User: A phenylalanine in a loop of the target lies amid the site this nanobody covers. The target is the probable transcription termination protein NusA from a Micrarchaeota archaeon, possibly just one domain of it.

Target: MTSVISNEELQLINLLEDSTGAKALDVVNNDDGVIFVVTQGELGKAIGKQGVNIQKLKKQFGKPVEMIEFSPELEVFLKNLFKPVAVEEIDSKEENKIVHIKVDAENKGLAIGRNGSKIKKARLLLKRLFNVDDFKIL

Starting nanobody: QVQLVESGGGLVQPGGSLRLSCAASRSISNLLYVGWYRQAPGKERESVASHYSEGIIDYADSVKGRFTISRDNAKNTVYLQMNSLKPEDTAVYYCTTHKLGSFGPSWGQGTQVTVSS

The two are predicted to dock like this:
Amino acid sequence: MTSVISNEELQLINLLEDSTGAKALDVVNNDDGVIFVVTQGELGKAIGKQGVNIQKLKKQFGKPVEMIEFSPELEVFLKNLFKPVAVEEIDSKEENKIVHIKVDAENKGLAIGRNGSKIKKARLLLKRLFNVDDFKIL
Amino acid sequence: QVQLVESGGGLVQPGGSLRLSCAASRSISNLLYVGWYRQAPGKERESVASHYSEGIIDYADSVKGRFTISRDNAKNTVYLQMNSLKPEDTAVYYCTTHKLGSFGPSWGQGTQVTVSS
Repeated sequence: MTSVISNEELQLINLLEDSTGAKALDVVNNDDGVIFVVTQGELGKAIGKQGVNIQKLKKQFGKPVEMIEFSPELEVFLKNLFKPVAVEEIDSKEENKIVHIKVDAENKGLAIGRNGSKIKKARLLLKRLFNVDDFKIL
Repeated sequence: QVQLVESGGGLVQPGGSLRLSCAASRSISNLLYVGWYRQAPGKERESVASHYSEGIIDYADSVKGRFTISRDNAKNTVYLQMNSLKPEDTAVYYCTTHKLGSFGPSWGQGTQVTVSS
């Protein structure tokens, strides 16, 4: 049984909804930035026209903010998680809780993030939502 | 691993109501997501209603105000109450879940809903 929402995470999710109208089911917040996992169909609200809502939140938090649309399908969620970087190949072994992906080689740095900031947050989300133990970008 | 069986579909006149049920083979209390999708002939499968473990509920705009998703964890059953049905609601309705630790969703076989005079 997992409760993926702490009191601090719930406050952030409520702030997102109050600010944008968008519903989120999860959030990762650390010094390097915030990722909201919004429920299906809520991405447009979260970002806002021409990014107005996400830019407002970036100012409020004083750090990067990303919005990722949830999908119950792992492969769809992986593609959402790493947009705009294309996920070219997915090698997953559910029995071993392993997910390895290949991304567009020119954009691998973006998928990893400065000092691994993106891949660290991705690992937390993949563990919480899909119980992935071993995630790598090849 | 979760087996899902939908029931409650059928033929109904416009403006009528149906209640769909989805019986799960295992406890649904630990599922992150349960939902209903539908697929009309010649169209892609689309999400209709979603119920997340945190209590978040979402509906497609086309059914908002007319359809209500609910779950009964004690009976391991998910429901879709469909009111004010329209011919455009005609489709096969599928129950789906996301079990924590699963890499893909589980799907039922579907139940036909037909709305016509």

How should I read what follows?

Expert: Every structure and outcome here is predicted, and none is measured. Numbering runs sequentially along each chain, with no antibody scheme. Each candidate changes the nanobody and is compared with the parent, the best design so far.

User: What does F103V do?

Expert: The binder's Phe103, in CDR3, nestles among the target's Leu74, Ser92, Lys93, Glu94, Lys97, Ile98, Val99 and Val132. With valine there, the candidate is predicted to bind far worse. No reliable pose emerges, probably because valine is too short to fill that pocket.

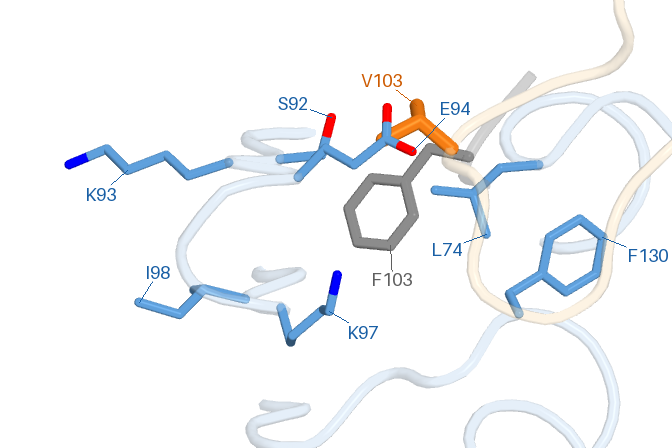
F103V laid onto the parent's pose near the target's Leu74, Glu94 and Lys97, with the old side chain gray, the new one orange and target residues blue. Only one of the repeated predictions is pictured each time, with dashes for its possible hydrogen bonds; only those that persist from model to model count as bonds in the text.

User: And H98M, S102K and F103M together?

Expert: The binder's His98 rests against the target's Phe70, Pro72 and Phe130 and hydrogen-bonds to the backbone of Pro72 and Leu129. Ser102 grazes the target's Glu94 and Phe130, and Phe103 occupies its pocket. This candidate comes out far behind in the prediction, with no dependable placement. Flexible methionines may be poor substitutes for flat rings, though the three changes cannot be separated.

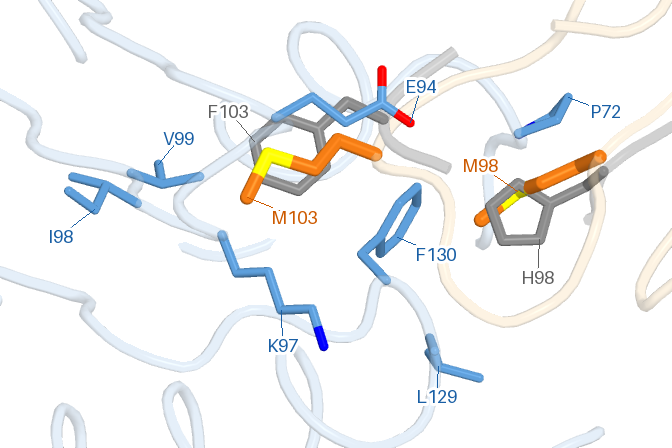
F103M and H98M with the target's Pro72, Glu94, Lys97 and Phe130.

User: What about Y52H?

Expert: The binder's Tyr52, in CDR2, lies across the target's Leu25, Thr39 and Phe70 and hydrogen-bonds to the Gln40 backbone. The histidine version is a much poorer predicted binder, and its position on the target is uncertain. A smaller, more polar ring probably covers this largely nonpolar patch less well.

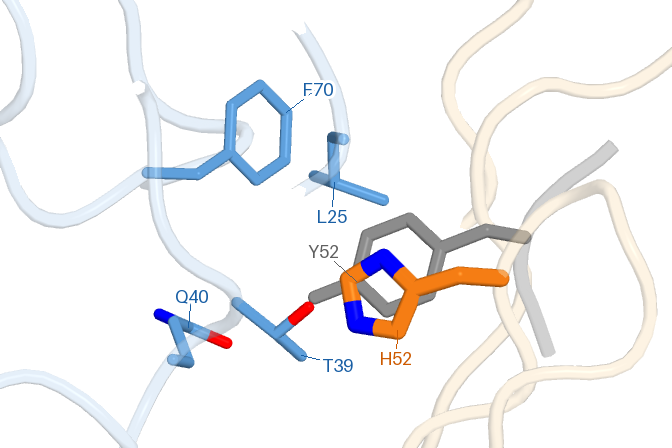
Y52H beside the target's Leu25, Thr39, Gln40 and Phe70.

User: Suppose F103V is combined with E54S and G101H?

Expert: Besides the pocket residue, this replaces the binder's Glu54, which brushes the target's Leu25, and Gly101, which skims its Glu94 and Leu129 to Asn131. The candidate underperforms badly in silico and finds no convincing pose. F103V does that alone, so little can be learned about the other changes.

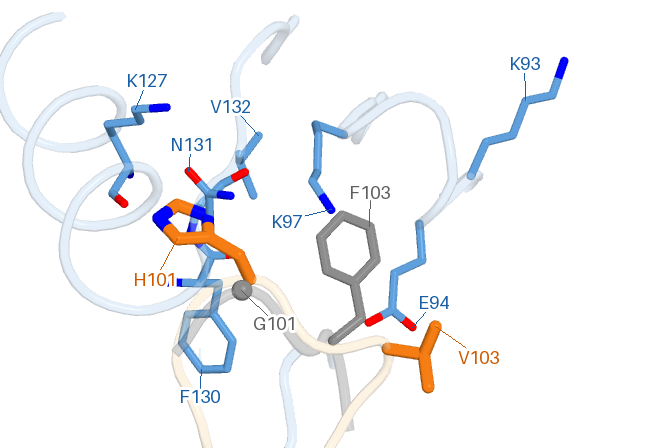
F103V and G101H laid onto the parent's pose, near the target's Glu94, Lys97, Phe130 and Asn131.

User: How do E54G, H98F and F103P fare?

Expert: They replace the binder's lightly engaged Glu54, His98 beside the target's Phe70, and Phe103 in the pocket. The result is expected to be a far weaker binder, without a trustworthy pose. Proline is a plausible cause, since it lacks both the aromatic ring and a backbone NH, but it is not isolated here.

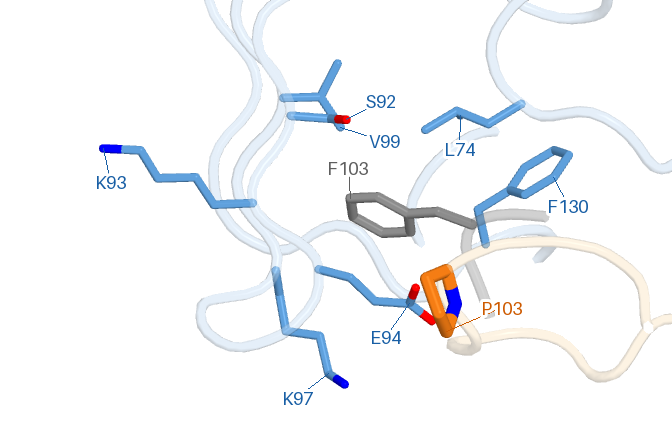
F103P laid onto the parent's pose among the target's Leu74, Ser92, Glu94 and Lys97.

User: What happens with I56F, H98F and L100R?

Expert: The binder's Ile56 touches the target's Lys23 and Thr39, His98 sits by its Phe70, Pro72 and Phe130, and Leu100 meets its Thr2 and Leu129. This candidate is predicted to bind better and becomes the parent.

The binder's Arg100 forms a salt bridge with the target's Asp26, hydrogen-bonds to the Leu25 backbone and contacts Ser3, Ile5 and Leu129. Phe98 keeps the histidine's nonpolar neighbours without its hydrogen bonds, and Phe56 also reaches the target's Glu42. The binder's Gly101 gains a backbone hydrogen bond with the target's Arg128, while hydrogen bonds from the binder's Tyr33, Tyr37 and Asp58 disappear. The new charge pair may well help, but the changes share the credit.

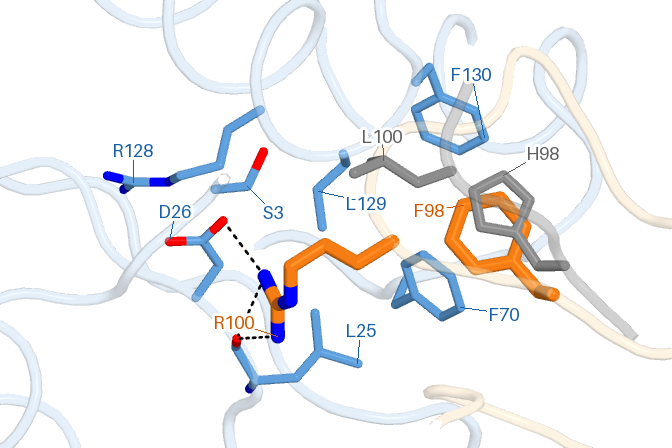
L100R and H98F with the target's Leu25, Asp26, Phe70 and Phe130.

User: And L32W, R100G and S102D on that parent?

Expert: The binder's Leu32, in CDR1, leans on the target's Leu25 and Phe70, Arg100 pairs with its Asp26, and Ser102 has only glancing contact around its Phe130. The prediction puts this candidate far behind and cannot place it reliably. Glycine cannot make the salt bridge, and tryptophan may crowd the patch, so either could contribute.

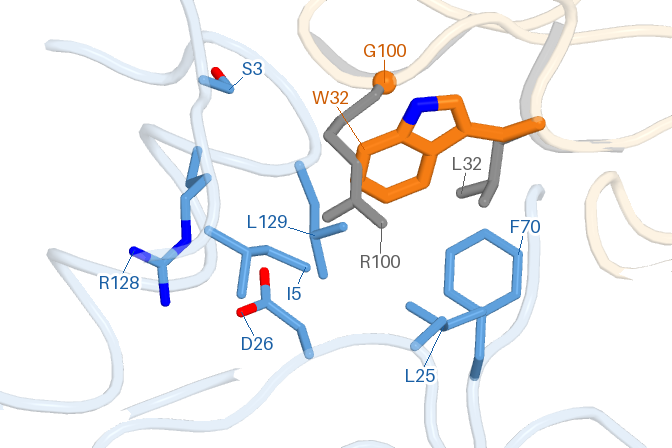
R100G and L32W laid onto the parent's pose, by the target's Leu25, Asp26 and Phe70.

User: What does Y33L do alone?

Expert: In this parent, the binder's Tyr33 contacts only the target's Pro72. The candidate outperforms by a wide margin in silico, so the change is carried forward. Leu33 touches both Pro72 and Phe70 on the target, while the binder's Tyr52 loses its Phe70 contact. A compact, branched side chain may fit here better than a long ring, although so modest a shift in contacts hardly explains the size of the gain.

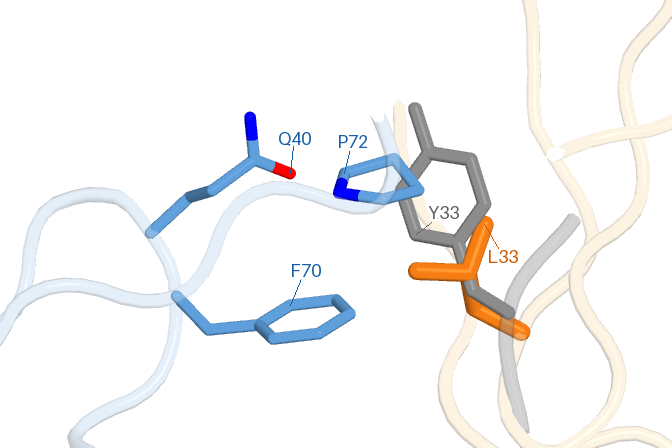
Y33L next to the target's Gln40, Phe70 and Pro72.

User: How about L32F, G101H and F103Y?

Expert: The binder's Leu32 covers the target's Leu25 and Phe70, Gly101 makes backbone hydrogen bonds with its Arg128 and Leu129, and Phe103 fills the pocket. This is a far poorer predicted binder, and the parent stays.

Phe32 keeps the same neighbours, and His101 adds hydrogen bonds to the target's Lys127 and Asn131. Tyr103 bonds to the backbone of the target's Lys93, Ile98 and Phe130 but no longer touches Val99 or Val132. Extra hydrogen bonds may not repay that lost nonpolar contact, though no change is isolated.

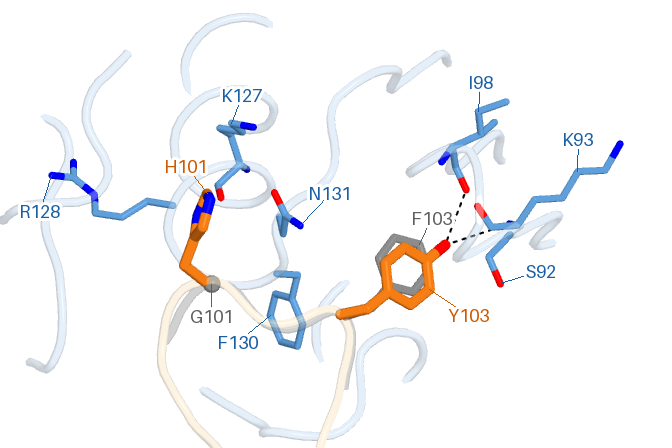
F103Y and G101H with the target's Lys93, Ile98, Lys127 and Asn131.

User: What comes of F56R, D58T and G104R?

Expert: The binder's Phe56 lies against the target's Lys23, Thr39 and Glu42. Asp58 only skims the target's Gln40 and Gly41, and Gly104 its Pro72 and Phe130. The candidate is expected to be a stronger binder and takes over as parent.

Arg56 forms salt bridges with the target's Glu17 and Glu42 and hydrogen-bonds to the Gly21 backbone, despite the like charge of Lys45 nearby. Arg104 pairs with the target's Glu94, Thr58 stays peripheral, and the binder's Phe103 gains a backbone hydrogen bond with the target's Phe130. Matching these acidic patches is the likely benefit, though each change's share is unknown.

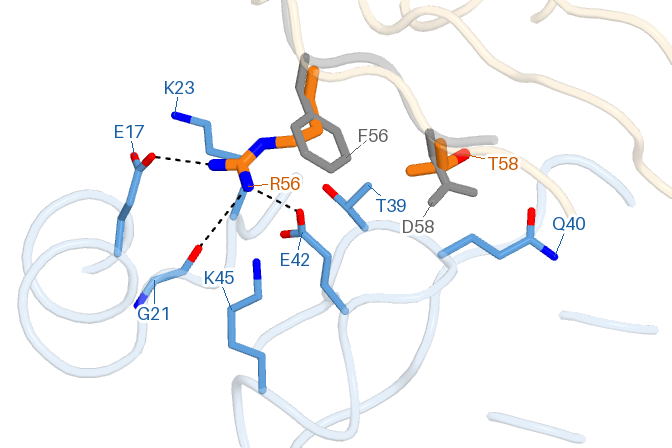
F56R and D58T near the target's Glu17, Gly21, Glu42 and Lys45.

User: And Y52T, G101L and S102W?

Expert: In this parent the binder's Tyr52 spans the target's Leu25, Thr39 and Phe70. Gly101 bonds to the backbone of the target's Arg128 and Leu129, and Ser102 brushes its Leu129 and Phe130. The candidate is predicted to bind much worse, with no settled pose. Shrinking Tyr52 may uncover the patch, as with histidine, and the added bulk could disturb CDR3.

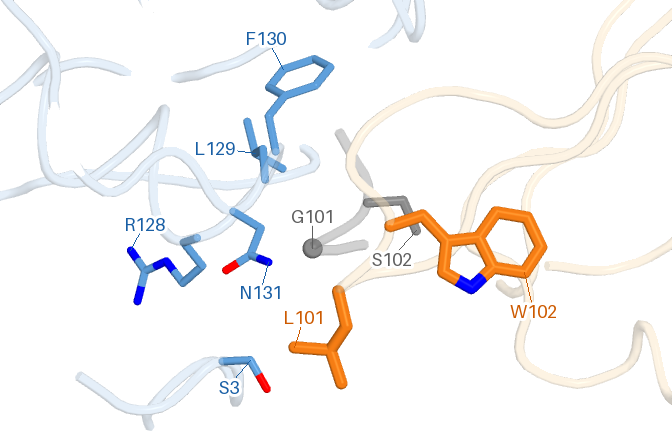
G101L and S102W laid onto the parent's pose, beside the target's Arg128, Leu129 and Phe130.

User: What does F103P do by itself?

Expert: The binder's Phe103 still sits in the pocket between the target's Leu74 and Val132, its backbone bonded to Phe130. With proline, the candidate comes out behind in the prediction. Pro103 leaves the pocket and meets only the target's Asn96, while the binder's Arg104 switches from the target's Glu94 to Glu95. The ring therefore seems to hold this loop in place.

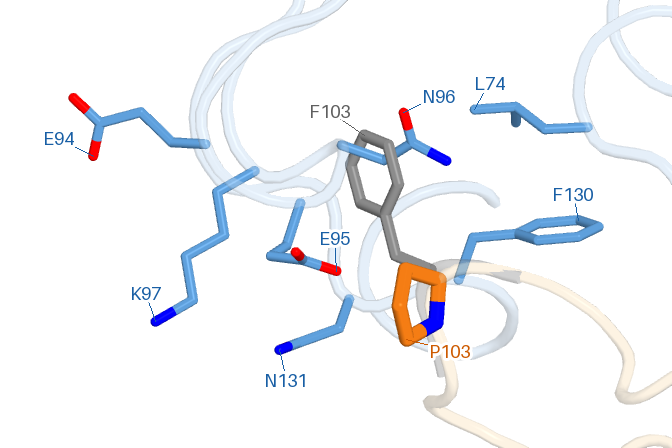
F103P with the target's Leu74, Glu94, Glu95 and Asn96.

User: What about L33M, S102L and R104T?

Expert: The binder's Leu33 touches the target's Phe70 and Pro72, Ser102 grazes its Leu129 and Phe130, and Arg104 pairs with its Glu94. In silico, this candidate underperforms heavily. Met33 loses Phe70, Thr104 cannot keep the salt bridge, and Leu102 adds no firm contact. The binder's Arg100 also slips off the target's Leu129. These losses probably add up.

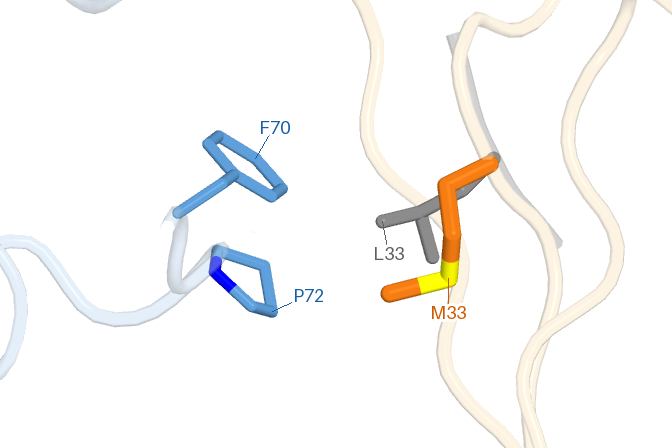
L33M beside the target's Phe70 and Pro72.

User: And L33F, E54D and G101D?

Expert: The binder's Leu33 meets the target's Phe70 and Pro72, Glu54 now rests on its Lys23, and Gly101 bonds to its Arg128 and Leu129 backbone. The combination is a poorer predicted binder. Phe33 and Asp101 keep those contacts, but the shorter Asp54 has no steady partner, and the binder's Arg56 loses its hydrogen bond to the target's Gly21. Other hydrogen bonds appear, so the contacts give no clear explanation.

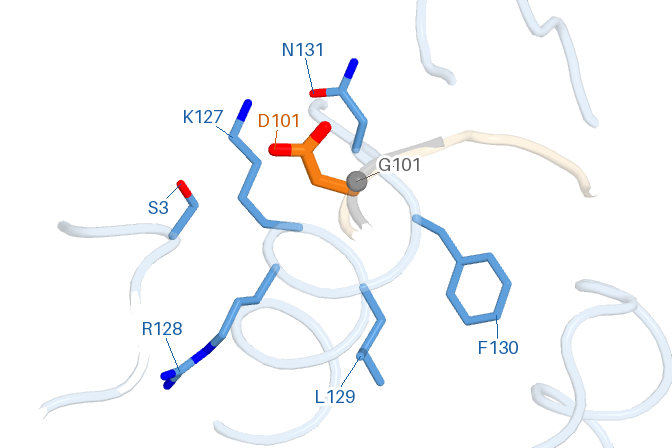
G101D near the target's Arg128, Leu129, Phe130 and Asn131.

User: How do L32F, R56D and R100V fare?

Expert: The binder's Leu32 contacts the target's Leu25 and Phe70, Arg56 pairs with its Glu17 and Glu42, and Arg100 with its Asp26. This candidate is expected to be a weaker binder. Phe32 keeps its neighbours, Asp56 finds a salt bridge with the target's Lys23, and Val100 touches only its Thr2. The new pair apparently does not make up for the lost arginine contacts.

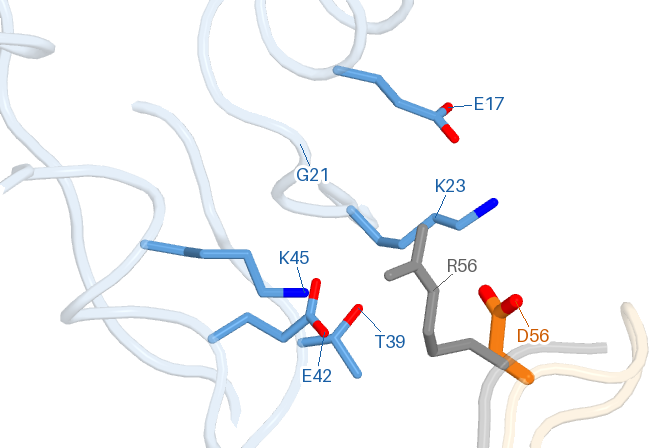
R56D among the target's Glu17, Lys23, Glu42 and Lys45.

User: Which design is best overall, and what does this target want?

Expert: The best carries Y33L, I56R, D58T, H98F, L100R and G104R. It has a confidently modelled interface and is predicted to bind far better than the start.

Final nanobody: QVQLVESGGGLVQPGGSLRLSCAASRSISNLLLVGWYRQAPGKERESVASHYSEGRITYADSVKGRFTISRDNAKNTVYLQMNSLKPEDTAVYYCTTFKRGSFRPSWGQGTQVTVSS

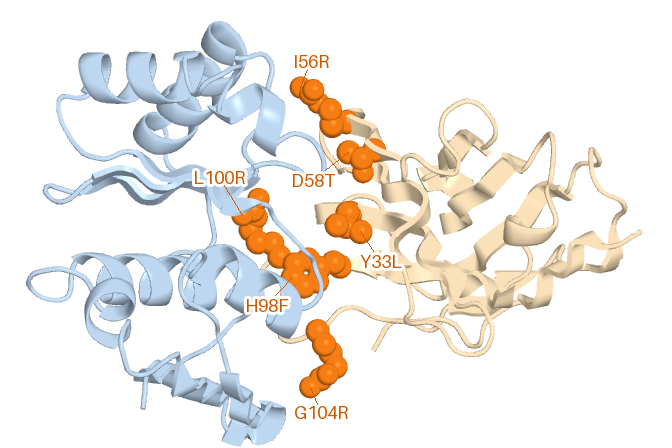
The whole final complex, with the target pale blue, the binder pale orange and side chains that differ from the start as orange spheres.

The predictions favor a nonpolar centre with positive charges around it. The binder's Leu32, Leu33, Tyr52 and Phe98 surround the target's Phe70, and its Phe103 fills the pocket by the target's Leu74, Val99 and Val132. Single changes support leucine at 33, tyrosine at 52 and phenylalanine at 103. Arginines at binder positions 56, 100 and 104 suit the target's Glu17 and Glu42, Asp26, and Glu94 respectively, though that evidence comes from combined changes.

The predictions argue against replacing Phe103, shrinking Tyr52 or giving up those arginines. Larger side chains at the binder's Leu32, Gly101 and Ser102 appear only in combinations that come out behind, so those positions are tentatively best left as they are.